Mutating a nanobody against a plasminogen kringle domain

The surface this nanobody covers is a patch of loops and strands on a kringle domain of plasminogen from Notamacropus eugenii. Every structure here is computed, and every statement about binding is inferred from those models rather than measured.

The target sequence is: DCKSGNGRNYRGTLSKTKSGITCQKWSDLSPHVPNYAPSKYPDAGLEKNYCRNPDDDVKGPWCYTTNPDIRYEYCDVPEC

The starting nanobody sequence is: QVQLQESGGGLVQPGGSLRLSCAASGFTSSINAMYWVRQAPGEGREWVSVIIWDLGLTYYADSVKGRFTIARDNVKNTLYLLMDSLKSDDTAVYYCAAARIRSRYVRPEYHWGQGTQVTVSS

In silico complex, binder last:
Amino acid sequence: DCKSGNGRNYRGTLSKTKSGITCQKWSDLSPHVPNYAPSKYPDAGLEKNYCRNPDDDVKGPWCYTTNPDIRYEYCDVPEC
Amino acid sequence: QVQLQESGGGLVQPGGSLRLSCAASGFTSSINAMYWVRQAPGEGREWVSVIIWDLGLTYYADSVKGRFTIARDNVKNTLYLLMDSLKSDDTAVYYCAAARIRSRYVRPEYHWGQGTQVTVSS
């Protein structure tokens, strides 16, 4: 359950952000309306509420958070 | 300032249909998303459906999939919600909302309408 490079291809099951907030499901509309969704990006691995990197962010995998005041946060996925 | 006005609510029997409208005016070029949210008595707000037209995204809550259709008329800046196969659980005040959804980085500012009542009762 680790990433290579930016984690663009990370498909592990980490579902909490670096500060411990549970990730929002990629298919949910609440608390945050996503601009990355499984219906639009079916090959990006946007499963359940797992940390992913659909936009190849150099800081690594992230998710929308279940905290309504924090739209997204990076996940602390260890390097392989 | 974006202003939103809902209409089309009313009383309908179970199994019936309604079409809600939401007319948007003001700085409508500042928004790229519109949505329906509903609130039943004594409950929190539930997101029903959203369209983000310049990203090509449309969502429906699981509770309404296959029964409700969201559509937008770009010329009139009017959002519609076609509601079919209505159930008593759909009884709520339905609110139109609008925002600019550009990126994951920026929390959107939401604009809200006044609401329109939908009652599904025999």

Residues are numbered sequentially along each chain, not by an antibody scheme. Each design is compared with its parent sequence, the best one up to that point.

1. What does R107D do in the binder's CDR3? Predicted affinity is slightly higher. The starting nanobody cannot be placed reliably on the target, whereas D107 hydrogen-bonds to target H32 and forms a salt bridge with R71. An acid plausibly suits that positive neighbour better than arginine does. R107D is carried forward.

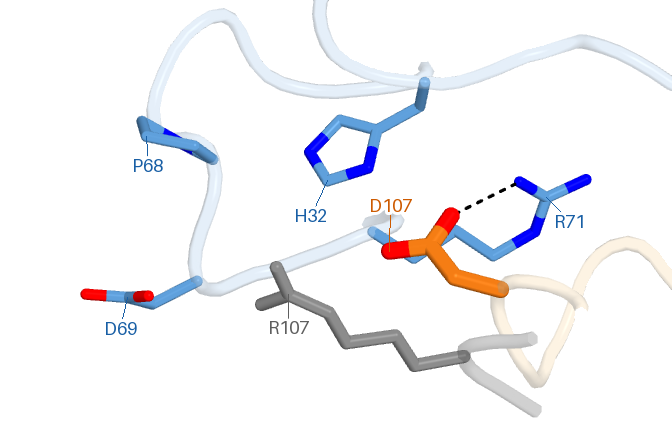
R107D is shown near target H32, P68, D69 and R71, with the old side chain gray, the new one orange and target residues blue. Dashes in these pictures mark polar contacts in a single prediction; the text counts only contacts that most of the models share.

2. How does L55I in CDR2 fare? It is predicted to be neutral. Leucine rests against target N35, while isoleucine meets K40, and binder W47 gains contact with target S30. The two similar side chains seem interchangeable here, and the parent sequence stays.

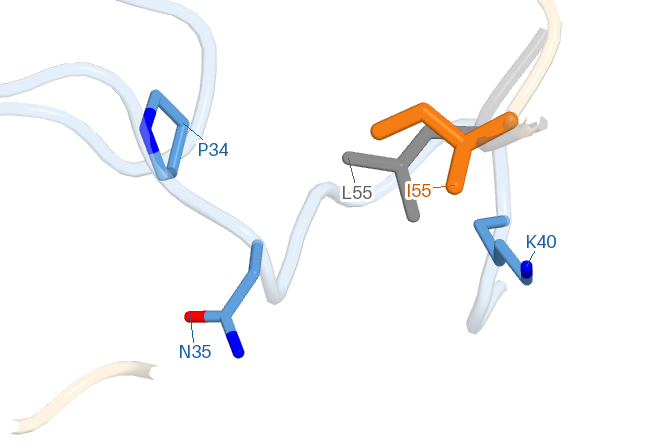
L55I is shown with target P34, N35 and K40.

3. What follows from shortening a CDR2 side chain with I52A? Predicted affinity is about the same. Isoleucine only grazes target V33 and P34, so little appears lost when alanine makes no lasting contact. The mutation is not kept.

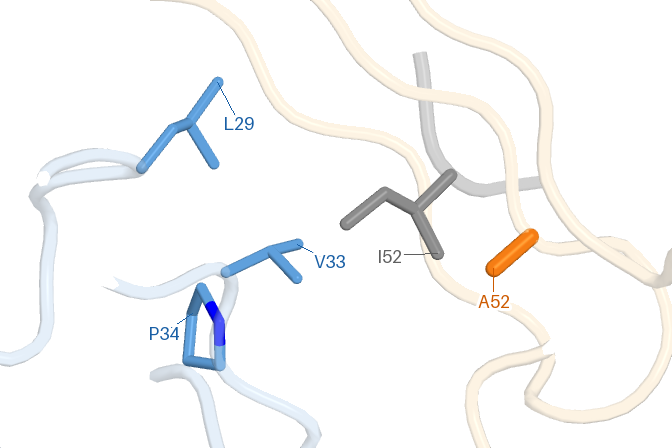
I52A is shown with target L29, V33 and P34.

4. What is the effect of R104S in CDR3? It is predicted to be deleterious. Arginine forms salt bridges with target D55 and D57, lies against W62 and Y72, and hydrogen-bonds to Y74, while its backbone bonds to N35 and R71. With serine, no dependable binding arrangement emerges. This acidic, aromatic pocket probably needs a long, positively charged side chain.

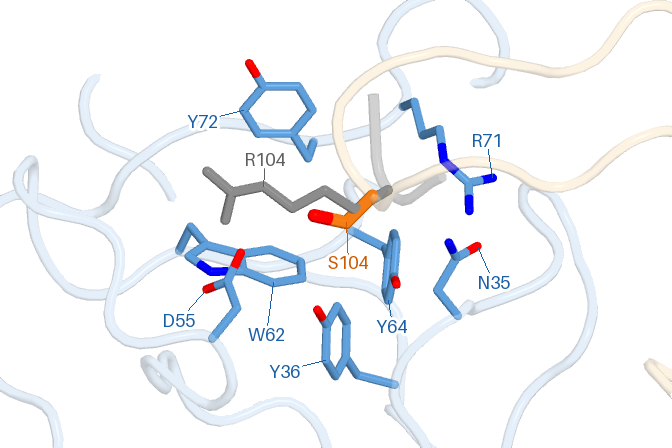
R104S is shown with target N35, Y36, D55, W62, Y64, R71 and Y72.

5. Does lengthening the acid with D107E matter? Yes, predicted affinity is lower. Aspartate engages target H32 and R71, but the glutamate design cannot be positioned with confidence. The charge is unchanged, so the extra length or flexibility may be responsible.

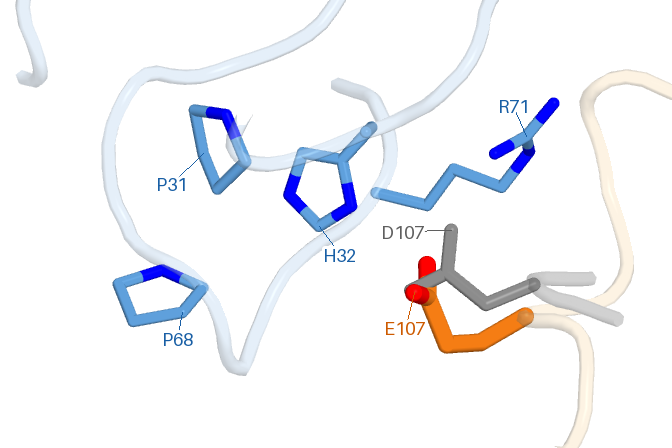
D107E is shown with target P31, H32, P68 and R71.

6. What about a nonpolar residue there, D107L? The mutation is predicted to be neutral. Leucine still touches target R71 but gives up the salt bridge and the hydrogen bond to H32. New hydrogen bonds from binder W47 to target S30 and from binder Y59 to the backbone of target S27 may compensate. The parent sequence keeps D107.

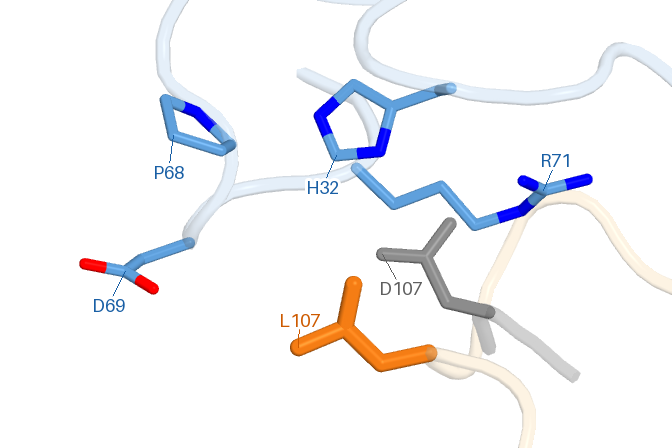
D107L is shown with target H32, P68, D69 and R71.

7. How does D107H compare with the parent sequence? Predicted affinity is essentially unchanged. The histidine design has no reliable placement, so it is unclear what replaces aspartate's bonds to target H32 and R71. Contacts do not explain this result, and D107 stays.

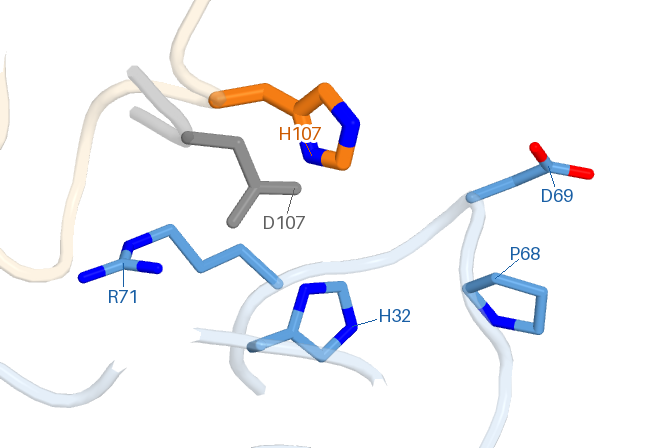
D107H is shown with target H32, P68, D69 and R71.

8. What happens with I101G in CDR3? Predicted affinity is lower. Isoleucine sits against target V33 and N35, and with glycine the model of the complex becomes uncertain. Lost packing and a more flexible loop could both contribute.

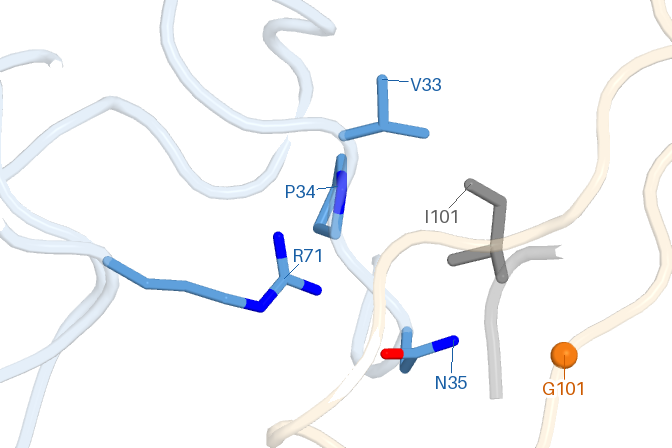
I101G is shown with target V33, P34, N35 and R71.

9. How does CDR3 respond to S103Q? The mutation is predicted to be deleterious. Serine hydrogen-bonds to target R71 through its backbone, and the glutamine design finds no convincing fit. A backbone bond does not by itself explain a side-chain preference, though extra bulk might disturb the loop beside binder R104.

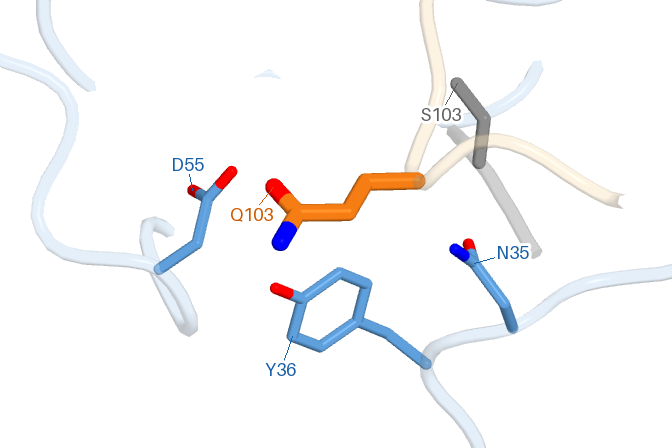
S103Q is shown with target N35, Y36 and D55.

10. What comes of Y59L in CDR2? Predicted affinity is much higher. Tyrosine contacts target L29, whereas leucine nestles against both L29 and P34, suggesting a closer fit to this nonpolar patch. The backbone of binder L55 also gains a hydrogen bond to target K40. The gain comes even though binder D62 moves near the like-charged target D28. Y59L joins R107D in the parent sequence.

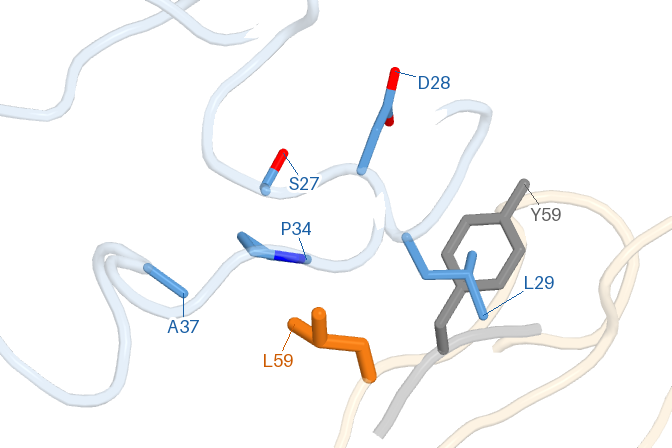
Y59L is shown with target S27, D28, L29, P34 and A37.

11. In this new parent sequence, what does D107N do? It is predicted to be strongly deleterious. Aspartate's hydrogen bond to target H32 and salt bridge with R71 give way to glancing contact with D69 and R71. Binder R104 also loses its backbone bonds to target N35 and R71. Asparagine is nearly the same size, so the carboxylate seems to help seat CDR3 here, although leucine and histidine are tolerated in the earlier parent sequence.

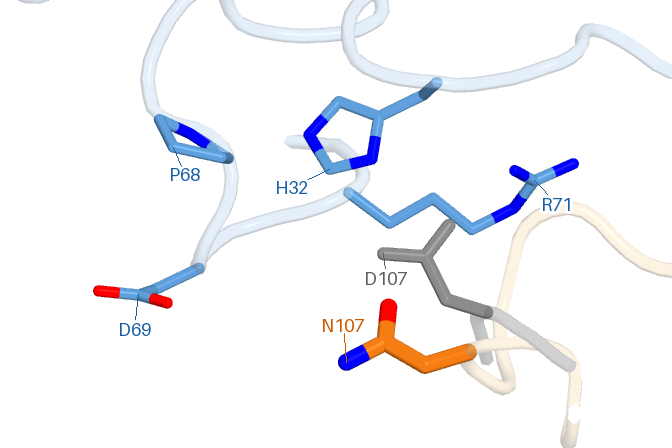
D107N is shown with target H32, P68, D69 and R71.

12. What results from pairing L55H in CDR2 with R104F in CDR3? Predicted affinity is much lower. Histidine only brushes target K40, without leucine's backbone bond to it or contact with N35. Phenylalanine lies against target N35 and Y36, losing arginine's salt bridges and its contacts with W62, Y64 and Y72. The vacated pocket is a likely cause, but the two mutations' effects cannot be separated.

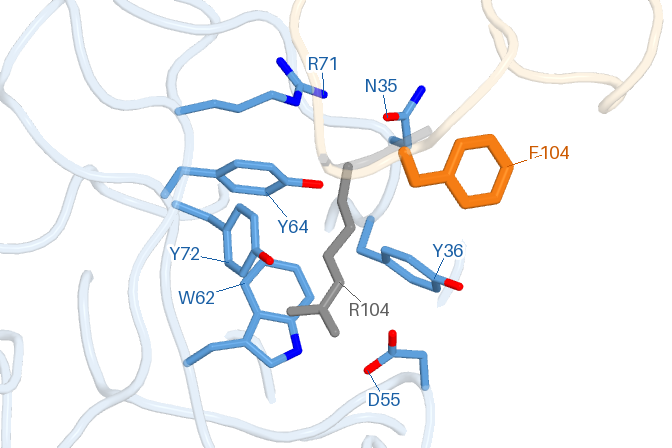
R104F is shown with target N35, Y36, D55, W62, Y64, R71 and Y72.

13. How does a small hydroxyl side chain fare in D107S? It is predicted to be highly deleterious. Serine scarcely reaches target R71 and makes neither the salt bridge nor the bond to H32, while binder L59 loses contact with target P34. As with asparagine, polarity alone appears unable to replace aspartate.

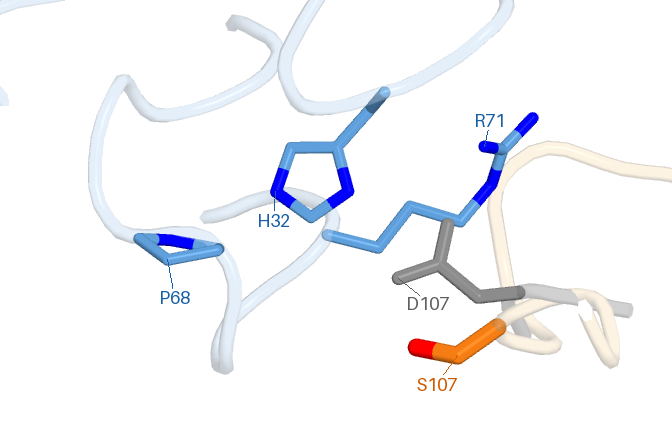
D107S is shown with target H32, P68 and R71.

14. Does I52V in CDR2 make a difference? Predicted affinity hardly moves. Isoleucine skims target V33 and P34, and valine skims only V33. As with alanine, trimming a marginal contact seems to cost little. The parent sequence is unchanged.

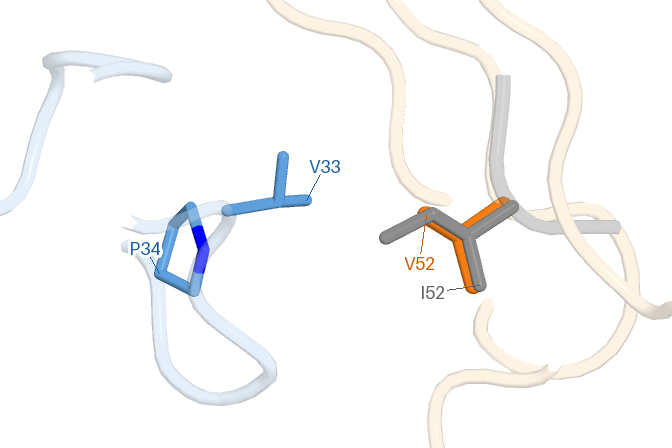
I52V is shown with target V33 and P34.

15. What does R104H do at the pocket? Predicted affinity is lower. Histidine hydrogen-bonds to target D55 and D57 and still meets W62 and Y72, but lacks arginine's salt bridges and its contacts with Y64 and Y74. Shorter and mostly uncharged, it probably satisfies the pocket only in part.

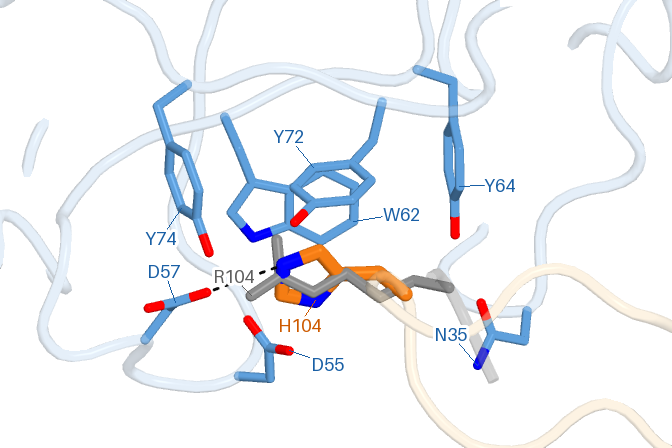
R104H is shown with target N35, D55, D57, W62, Y64, Y72 and Y74.

16. What happens when CDR3 takes both Y105W and D107F? The pair is predicted to be strongly deleterious. Tryptophan keeps tyrosine's contact with target Y72. Phenylalanine leans on target H32, P68 and D69 but loses aspartate's hydrogen bond and salt bridge, and binder R104 loses its backbone bond to target N35. The contacts point toward binder position 107, although neither mutation is tested alone.

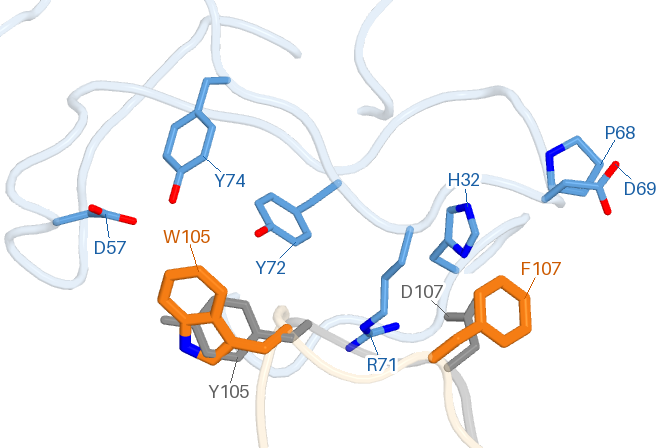
Y105W and D107F are shown with target H32, D57, P68, D69, R71, Y72 and Y74.

17. How does I101L in CDR3 turn out? It is predicted to be neutral. Contact shifts from target V33 to N35, while binder W47 picks up target V33 and binder V50 and L59 lose target L29. Unlike glycine, leucine supplies nonpolar bulk, which may be enough. The mutation is not kept.

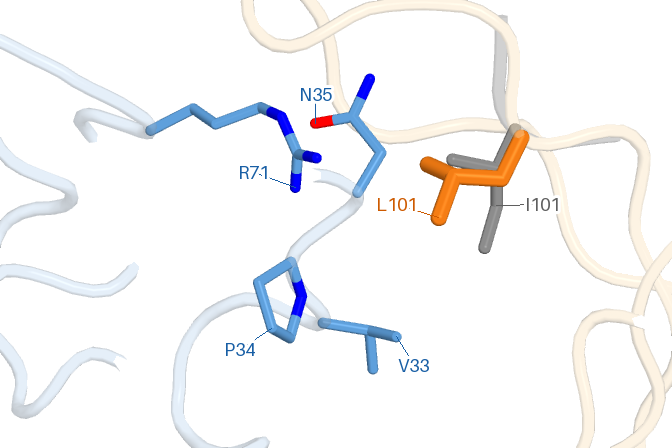
I101L is shown with target V33, P34, N35 and R71.

18. What is the joint effect of I52R in CDR2 and I101V in CDR3? Together they are predicted to be beneficial. Where I52 is only loosely in touch, arginine presses against target V33 and hydrogen-bonds to the backbone of P34. Valine preserves the contact of I101 with target V33, and binder L57 gains contact with target K40. Arginine's reach is a plausible explanation, but neither mutation is isolated. Both are carried forward.

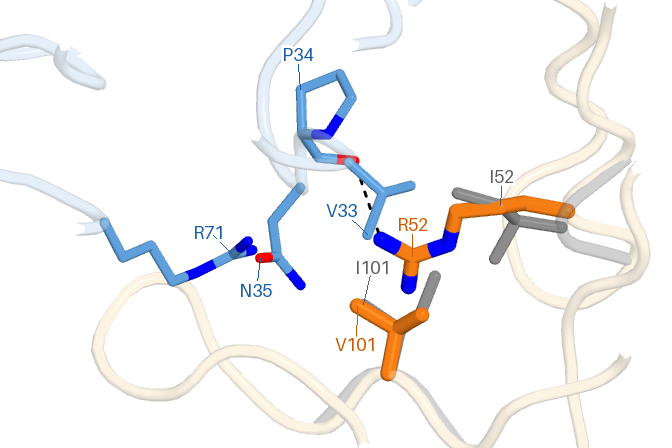
I52R and I101V are shown with target V33, P34, N35 and R71.

The best design overall is design 18, which carries I52R, Y59L, I101V and R107D. Its predicted affinity is much higher than that of the starting nanobody, and its interface is modelled with moderate confidence.

Its sequence is: QVQLQESGGGLVQPGGSLRLSCAASGFTSSINAMYWVRQAPGEGREWVSVIRWDLGLTLYADSVKGRFTIARDNVKNTLYLLMDSLKSDDTAVYYCAAARVRSRYVDPEYHWGQGTQVTVSS

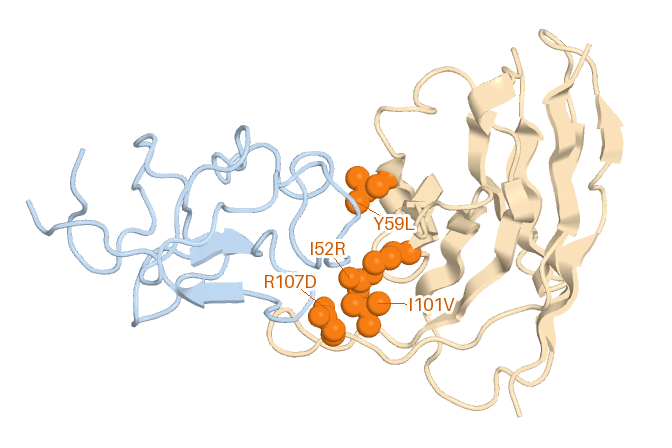
The final complex is shown with the target pale blue, the binder pale orange and the side chains of I52R, Y59L, I101V and R107D as orange spheres.

On this target, the predictions favor a long, positive side chain at binder position 104, where arginine pairs with target D55 and D57 among the rings of W62, Y64 and Y72. Beside it, binder S103 bonds through its backbone to target R71, and binder Y105 rests on target Y72. At binder position 107 they favor a short acid facing target H32 and R71, most clearly once binder L59 is present.

Along the target loop that includes L29, V33 and P34, the predictions favor leucine at binder position 59 and an aliphatic residue at 101. Arginine at binder position 52, which reaches the target backbone, is favored in combination with V101. Binder Y35, W47, V50 and P108 add contacts along this loop, while binder L55 and L57 cover target N35, A37 and K40.

The predictions argue against replacing binder R104 with serine, histidine or, less certainly, phenylalanine. They also disfavor glycine at binder position 101, glutamine at 103, glutamate, asparagine or serine at 107, and the pairing of Y105W with D107F.